# Changing a nanobody against pyroglutamyl-peptidase I

The target is pyroglutamyl-peptidase I from Atopobiaceae.

Target sequence: MEKILVTGFEPFGGEQTNPSWEVASTLPSAIGGRAVVCERIPVSFGRAPAAVLAAIRREDPSIVLCLGQAGGRAKVTPELVGINYADARIPDNDGAQPRGARLLEDAPDARFSTLPVRAMAQAMVDAGVPAAVSYTAGAFVCNAVLFSVLHALAESRPSVRAGFVHVPYSPEQARRLPGETPSMPVALMRRAIVSGLECACARG

Starting nanobody, numbered sequentially along the chain: EVQLVESGGGLVQAGGSLRLSCVASGIKSKIPAMAWYRQPPGNERDWVATIFLDSAVYADSVKGRFTVSRDNAKNTLYLQMNSLEPEDTATYYCWDLIRDIWGQGTLVTVSS

Here is the predicted structure of the unmutated complex.
Amino acid sequence: MEKILVTGFEPFGGEQTNPSWEVASTLPSAIGGRAVVCERIPVSFGRAPAAVLAAIRREDPSIVLCLGQAGGRAKVTPELVGINYADARIPDNDGAQPRGARLLEDAPDARFSTLPVRAMAQAMVDAGVPAAVSYTAGAFVCNAVLFSVLHALAESRPSVRAGFVHVPYSPEQARRLPGETPSMPVALMRRAIVSGLECACARG
Amino acid sequence: EVQLVESGGGLVQAGGSLRLSCVASGIKSKIPAMAWYRQPPGNERDWVATIFLDSAVYADSVKGRFTVSRDNAKNTLYLQMNSLEPEDTATYYCWDLIRDIWGQGTLVTVSS
Repeated sequence: MEKILVTGFEPFGGEQTNPSWEVASTLPSAIGGRAVVCERIPVSFGRAPAAVLAAIRREDPSIVLCLGQAGGRAKVTPELVGINYADARIPDNDGAQPRGARLLEDAPDARFSTLPVRAMAQAMVDAGVPAAVSYTAGAFVCNAVLFSVLHALAESRPSVRAGFVHVPYSPEQARRLPGETPSMPVALMRRAIVSGLECACARG
Repeated sequence: EVQLVESGGGLVQAGGSLRLSCVASGIKSKIPAMAWYRQPPGNERDWVATIFLDSAVYADSVKGRFTVSRDNAKNTLYLQMNSLEPEDTATYYCWDLIRDIWGQGTLVTVSS
């Protein structure tokens, strides 16, 4: 049985949980006829891309979906592109804070997701979840993972399809934040990810 | 064809030091993202250290004793190992994260 690798992040910024890991670790054991395996990754420029690539080598998946949290967004957002750039507003969990630096010196400026992100976003909407394609994964650890994984796969495992989806704050997280911060129940995030992965598997 | 070759392993007494090298050949560009792993006898490979964006991170078991550095002019990654302990006995491998290429390994034996 072919495998889907799904990653989620450890907690960051004083939070006790991360919805990306809550979703990843509670997915069904099979989606679209493929076994689902999950990996929790550190919020670390130095360790996160290596952790994902090591999991890919170990599990030999046909599909890789990395999940992360994008606070302030109201929708689940499949990412179109990772960029070869890091500009961290705050330090990561290992204290790294690159400021306006390339991630990989001998690599292109950008890599597109190899998942059908437009179709995935539509499948999420059709399943009743607010979703849209995003054109920026930011310049923090999430983007570093997205770009580095896409570039490495293009170089060494080009048949493996990979992408990134950002999820909003959970309601519990948003309750502790100012004003009317957008949020989404984790169960709804999970429904989106299942629908998006079913779509990716069908188009394989 | 890109290849990685580790060297500098050997037998050393506890408390001693070694410097491992990983030379990348068959490439014209800098080594972008590299890691050191080690495989103790009869065990799985364990992560030791990673260098990415000129920032190095280390496993807790080696922090303060091991240092990763690189010489881009020589396409060489180094692992300086100080205050060696018998538990550091392993075959040490370098890994090019992007090309998914491993070296053949170099054996480090730390005697008590």

All structures and binding outcomes here are computed predictions, and none has been measured.

## S29R

The starting design is the first reference, meaning the best design so far. Its S29, in CDR1, hydrogen-bonds to target D106. Is the S29R mutant predicted to bind more weakly than the reference, or more strongly?

Result: Probably neither; the two are roughly equal. R29 lies against D106 and forms a salt bridge with it. The cost of ordering a long, flexible side chain may offset the new charge pair. S29 stays.

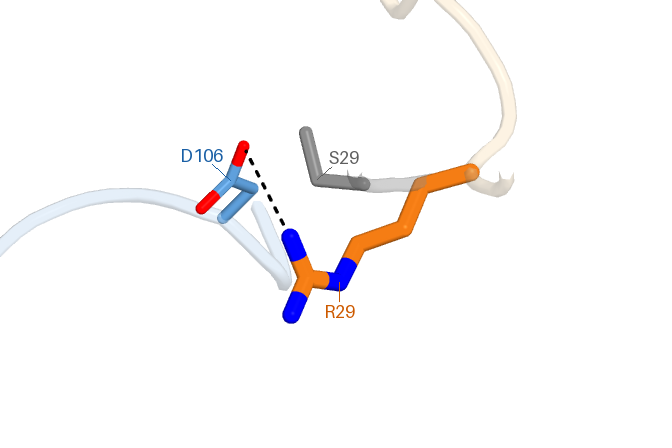
S29R beside target D106, with the old side chain in gray, the new one in orange and target residues in blue. These views use one predicted model apiece and draw its polar contacts as dashes; the description keeps to bonds found in a majority of the models.

## P32I

Binder P32, also in CDR1, rests against target L104. Would swapping the reference for the P32I mutant improve predicted binding?

Result: No, it is a setback. The mutant has no reliable modelled pose, so its contacts are unknown. Isoleucine is hydrophobic too, which suggests that proline's compact ring or its restraint on the loop matters. P32 stays.

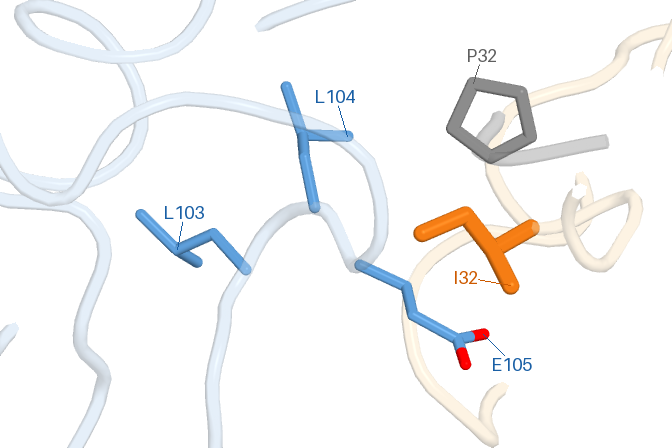
P32I with target L103, L104 and E105.

## K30R

Binder K30, in CDR1, only grazes target D106. True or false: the K30R mutant is predicted to outperform the reference.

Result: False, the two tie. R30 forms a salt bridge with target E105, but surface charge pairs compete with water and may add little. K30 stays.

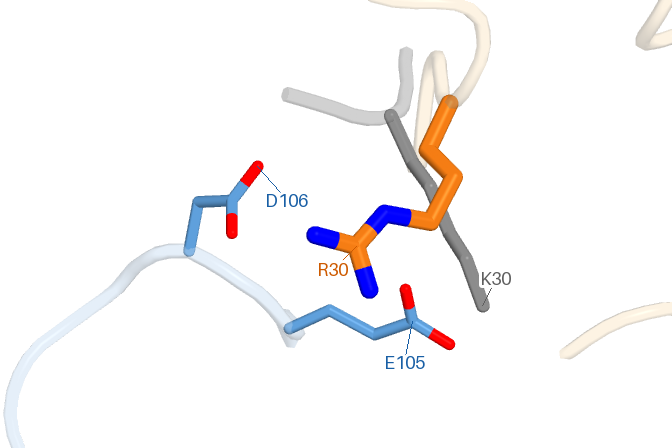
K30R with target E105 and D106.

## L97G

Binder L97, in CDR3, sits against A50 on a target helix. Does L97G weaken or strengthen the modelled grip?

Result: It weakens it greatly, and no dependable pose emerges. Glycine removes the side chain, probably leaving a gap over the helix and loosening the loop. L97 stays.

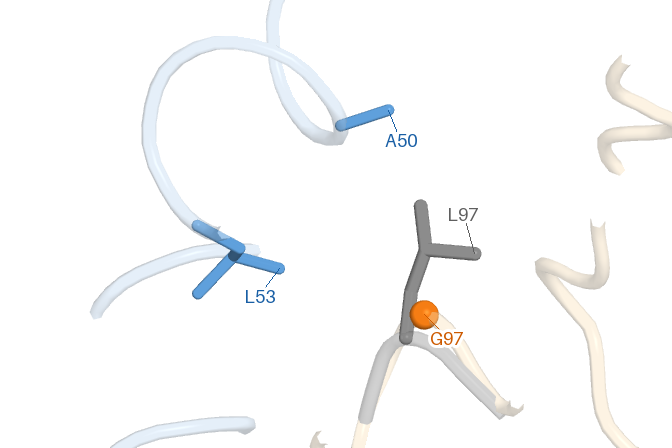
L97G, laid onto the earlier design's pose, with target A50 and L53.

## D100E

Binder D100, in CDR3, forms salt bridges with target R57 and R157. Does the D100E mutant show enhanced predicted affinity over the reference?

Result: No, it is diminished. E100 keeps the bridge to R157 but loses R57. It touches target S156 and R157, and both it and the backbone of binder I98 hydrogen-bond to S156. The longer side chain seems to carry the charge away from the spot that serves both arginines. D100 stays.

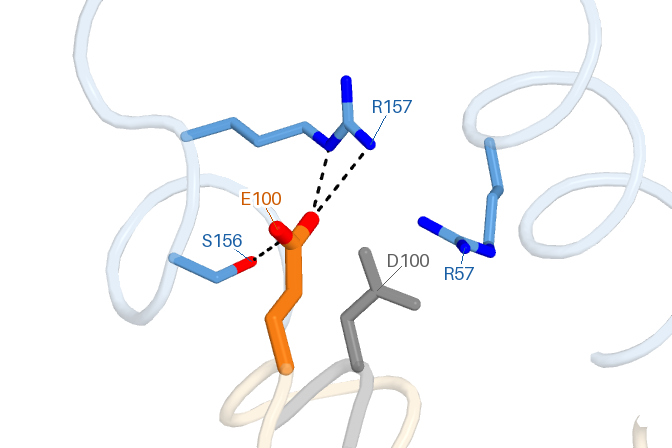
D100E with target R57, S156 and R157.

## F52A

Binder F52, in CDR2, contacts target F45, G46, L103 and L104. Is the F52A mutant expected to bind more weakly than the reference, or more strongly?

Result: Much more weakly, most likely. The model cannot place the mutant with confidence. A methyl group presumably cannot fill the hydrophobic space that the ring occupies. F52 stays.

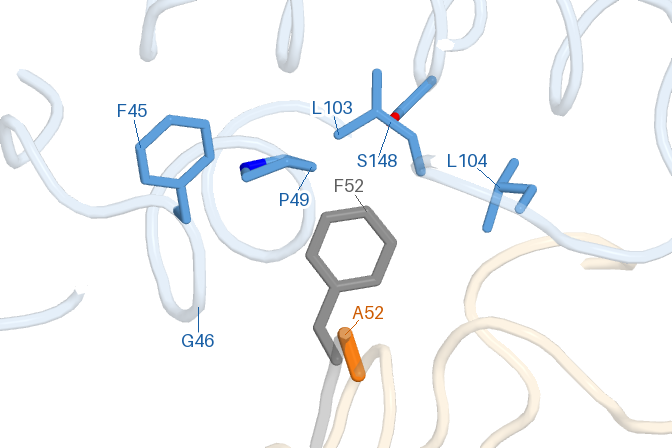
F52A, laid onto the earlier design's pose, with target F45, G46, P49, L103, L104 and S148.

## F52S

This change puts serine in place of the same ring, among target F45, G46, L103 and L104. Would adopting F52S improve predicted binding?

Result: No, it is a large setback, again without a trustworthy pose. Serine and alanine differ in polarity but are both small, so lost bulk is the likely common cause. F52 stays.

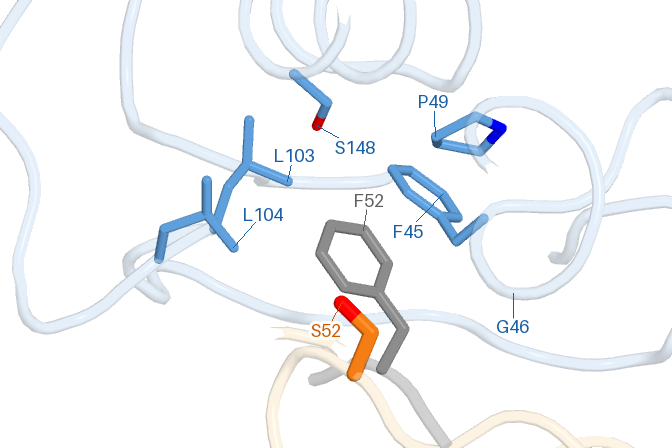
F52S with target F45, G46, P49, L103, L104 and S148.

## L97V

Here valine replaces the CDR3 leucine that meets target A50. True or false: the L97V mutant outperforms the reference in predicted binding.

Result: False, it falls far short, and its pose is uncertain. Valine is hydrophobic but shorter, and it branches next to the backbone. Taken with glycine, this suggests that the position needs leucine's reach and shape. L97 stays.

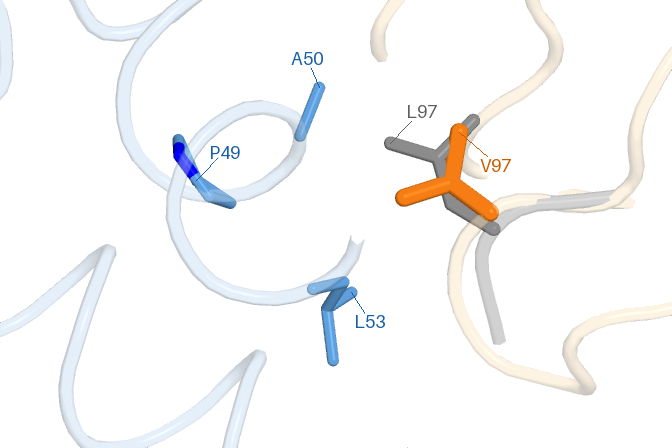
L97V, laid onto the earlier design's pose, with target P49, A50 and L53.

## L53M

Binder L53, in CDR2, lies against the target loop residues P98 and L103. Does L53M weaken or strengthen the computed grip?

Result: It strengthens it. M53 touches the same two residues, while binder F52 loses contact with target G46, so the contacts do not explain the gain. Unbranched methionine may simply fit the surface more closely. This mutant becomes the reference.

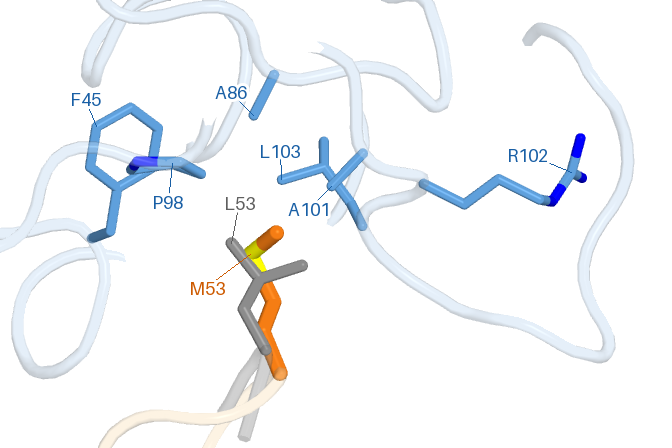
L53M with target F45, A86, P98, A101, R102 and L103.

## S55L

Binder S55, in CDR2, just brushes target A96. Does adding S55L enhance predicted affinity over the reference?

Result: Yes, greatly. L55 packs against target F45 and A96, although binder V57 loses contact with target D94. Leucine probably buries a nonpolar patch that small, polar serine leaves exposed. The reference now carries L53M and S55L.

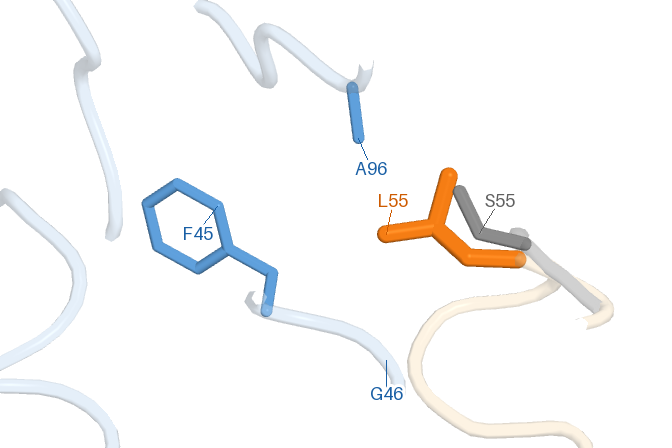
S55L with target F45, G46 and A96.

## D100E alongside M53 and L55

In the updated reference, binder D100 still pairs with target R57 and R157. Is the D100E mutant predicted to bind more weakly in this setting, or more strongly?

Result: More weakly, most likely. As before, E100 keeps R157 and loses R57, and both it and the I98 backbone hydrogen-bond to target S156. Binder W95 also loses its contacts with target L53 and A54. In both settings, the extra hydrogen bonds apparently fail to make up for the lost salt bridge. D100 stays.

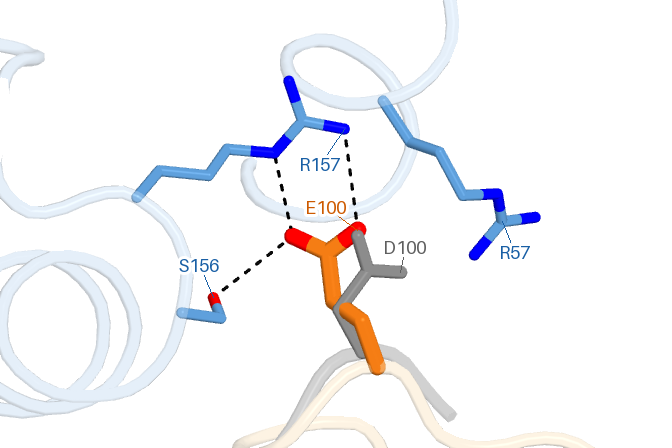
D100E in the updated design, with target R57, S156 and R157.

## A33F

Binder A33, in CDR1, has only a glancing contact with target L104. Would swapping the reference for the A33F mutant improve predicted binding?

Result: Yes, it is an improvement. F33 reaches target P49, A50, L53 and L104, and probably fills a hydrophobic hollow between helix and loop. Binder I98 gains contact with target H151. Binder K30 gains a backbone hydrogen bond to target D106 and loses a salt bridge to E105 that it makes in the reference. A33F joins L53M and S55L in the new reference.

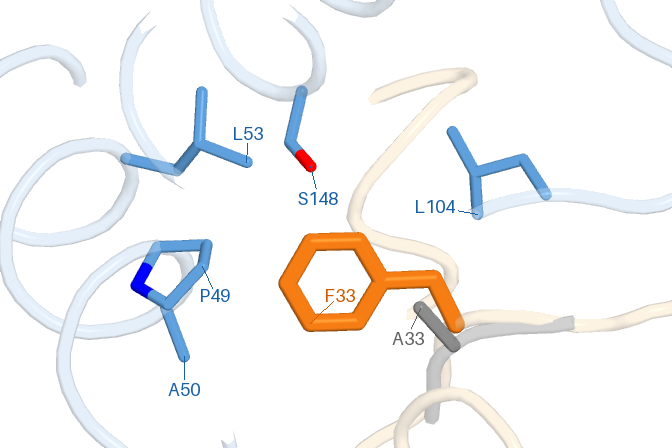
A33F with target P49, A50, L53, L104 and S148.

## S29G

In the current reference, binder S29 rests against target D106. True or false: the S29G mutant is expected to outperform the reference.

Result: False, they tie. G29 hardly reaches D106. Since neither arginine nor glycine shifts the outcome, this side chain seems to contribute little. S29 stays.

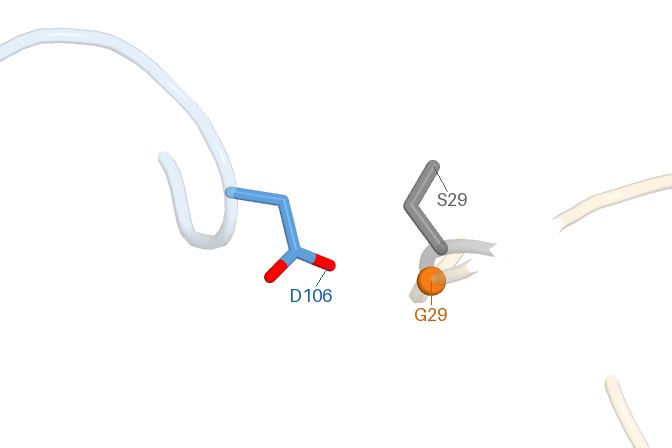
S29G beside target D106.

## F52Y

Binder F52 now contacts target F45, P49, L103 and L104. Does F52Y weaken or strengthen the modelled grip?

Result: Neither; it is essentially unchanged. Y52 keeps those contacts and also reaches target S148 with a hydrogen bond, which may only repay the cost of taking the hydroxyl out of water. Compared with alanine and serine, tyrosine points to the large ring as the important feature. F52 stays.

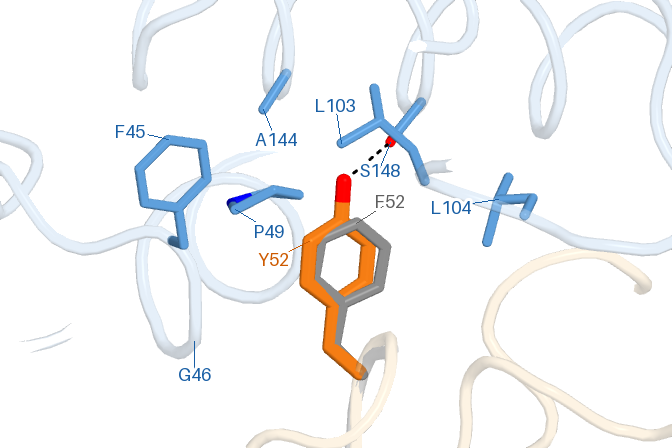
F52Y with target F45, G46, P49, L103, L104, A144 and S148.

## T50Y

Binder T50, in CDR2, lightly touches target G46 and A50. Does the T50Y mutant show enhanced predicted affinity over the reference?

Result: No, it is comparable. Y50 packs against target A50, but binder F33 and I98 both lose contact with target L104. The added bulk appears to trade one contact for others. T50 stays.

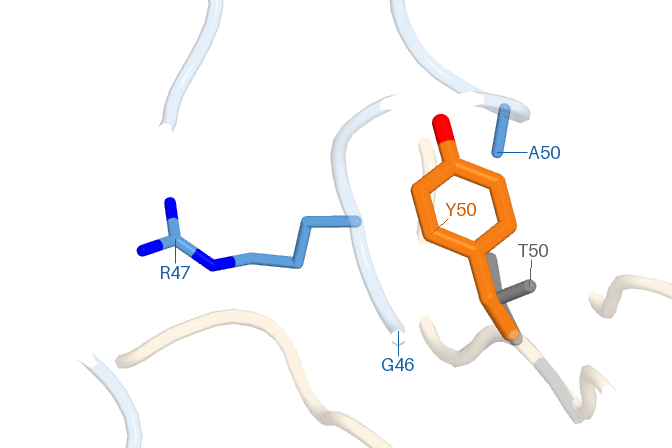
T50Y with target G46, R47 and A50.

## The final design

The best design carries A33F, L53M and S55L. It has a confidently modelled interface and is predicted to bind far better than the starting nanobody.

Final sequence: EVQLVESGGGLVQAGGSLRLSCVASGIKSKIPFMAWYRQPPGNERDWVATIFMDLAVYADSVKGRFTVSRDNAKNTLYLQMNSLEPEDTATYYCWDLIRDIWGQGTLVTVSS

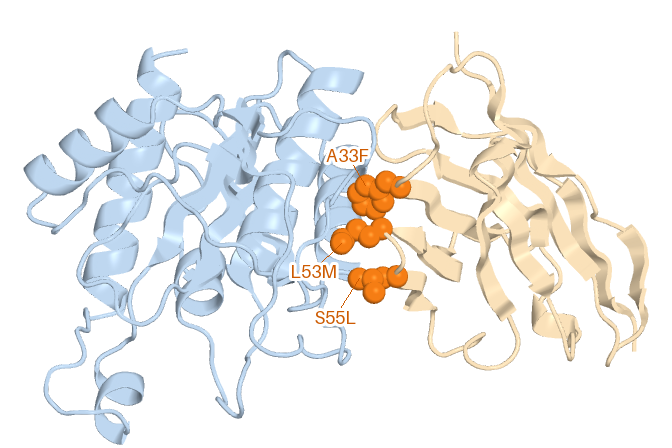
The final complex, with the target in pale blue, the binder in pale orange and the side chains that differ from the start as orange spheres.

## What this target wants

The predictions favor well-fitted hydrophobic side chains over the target surface around F45, P49, A50, L53, L103 and L104. On the binder, that means an aromatic ring at 52 (phenylalanine or tyrosine), phenylalanine at 33, leucine at 97 and proline at 32. Methionine at 53 suits target P98 and L103, and leucine at 55 gives the largest predicted gain, against target F45 and A96. Binder W47, V57, W95, I98 and W102 also line the interface, but no mutant tests them.

Among charged contacts, the predictions favor aspartate at binder 100, where it meets both target R57 and R157. They weigh against lengthening it to glutamate, shrinking binder 52 or 97, and replacing P32 with isoleucine. Arginine at binder 29 or 30 and tyrosine at 50 add contacts without a computed benefit.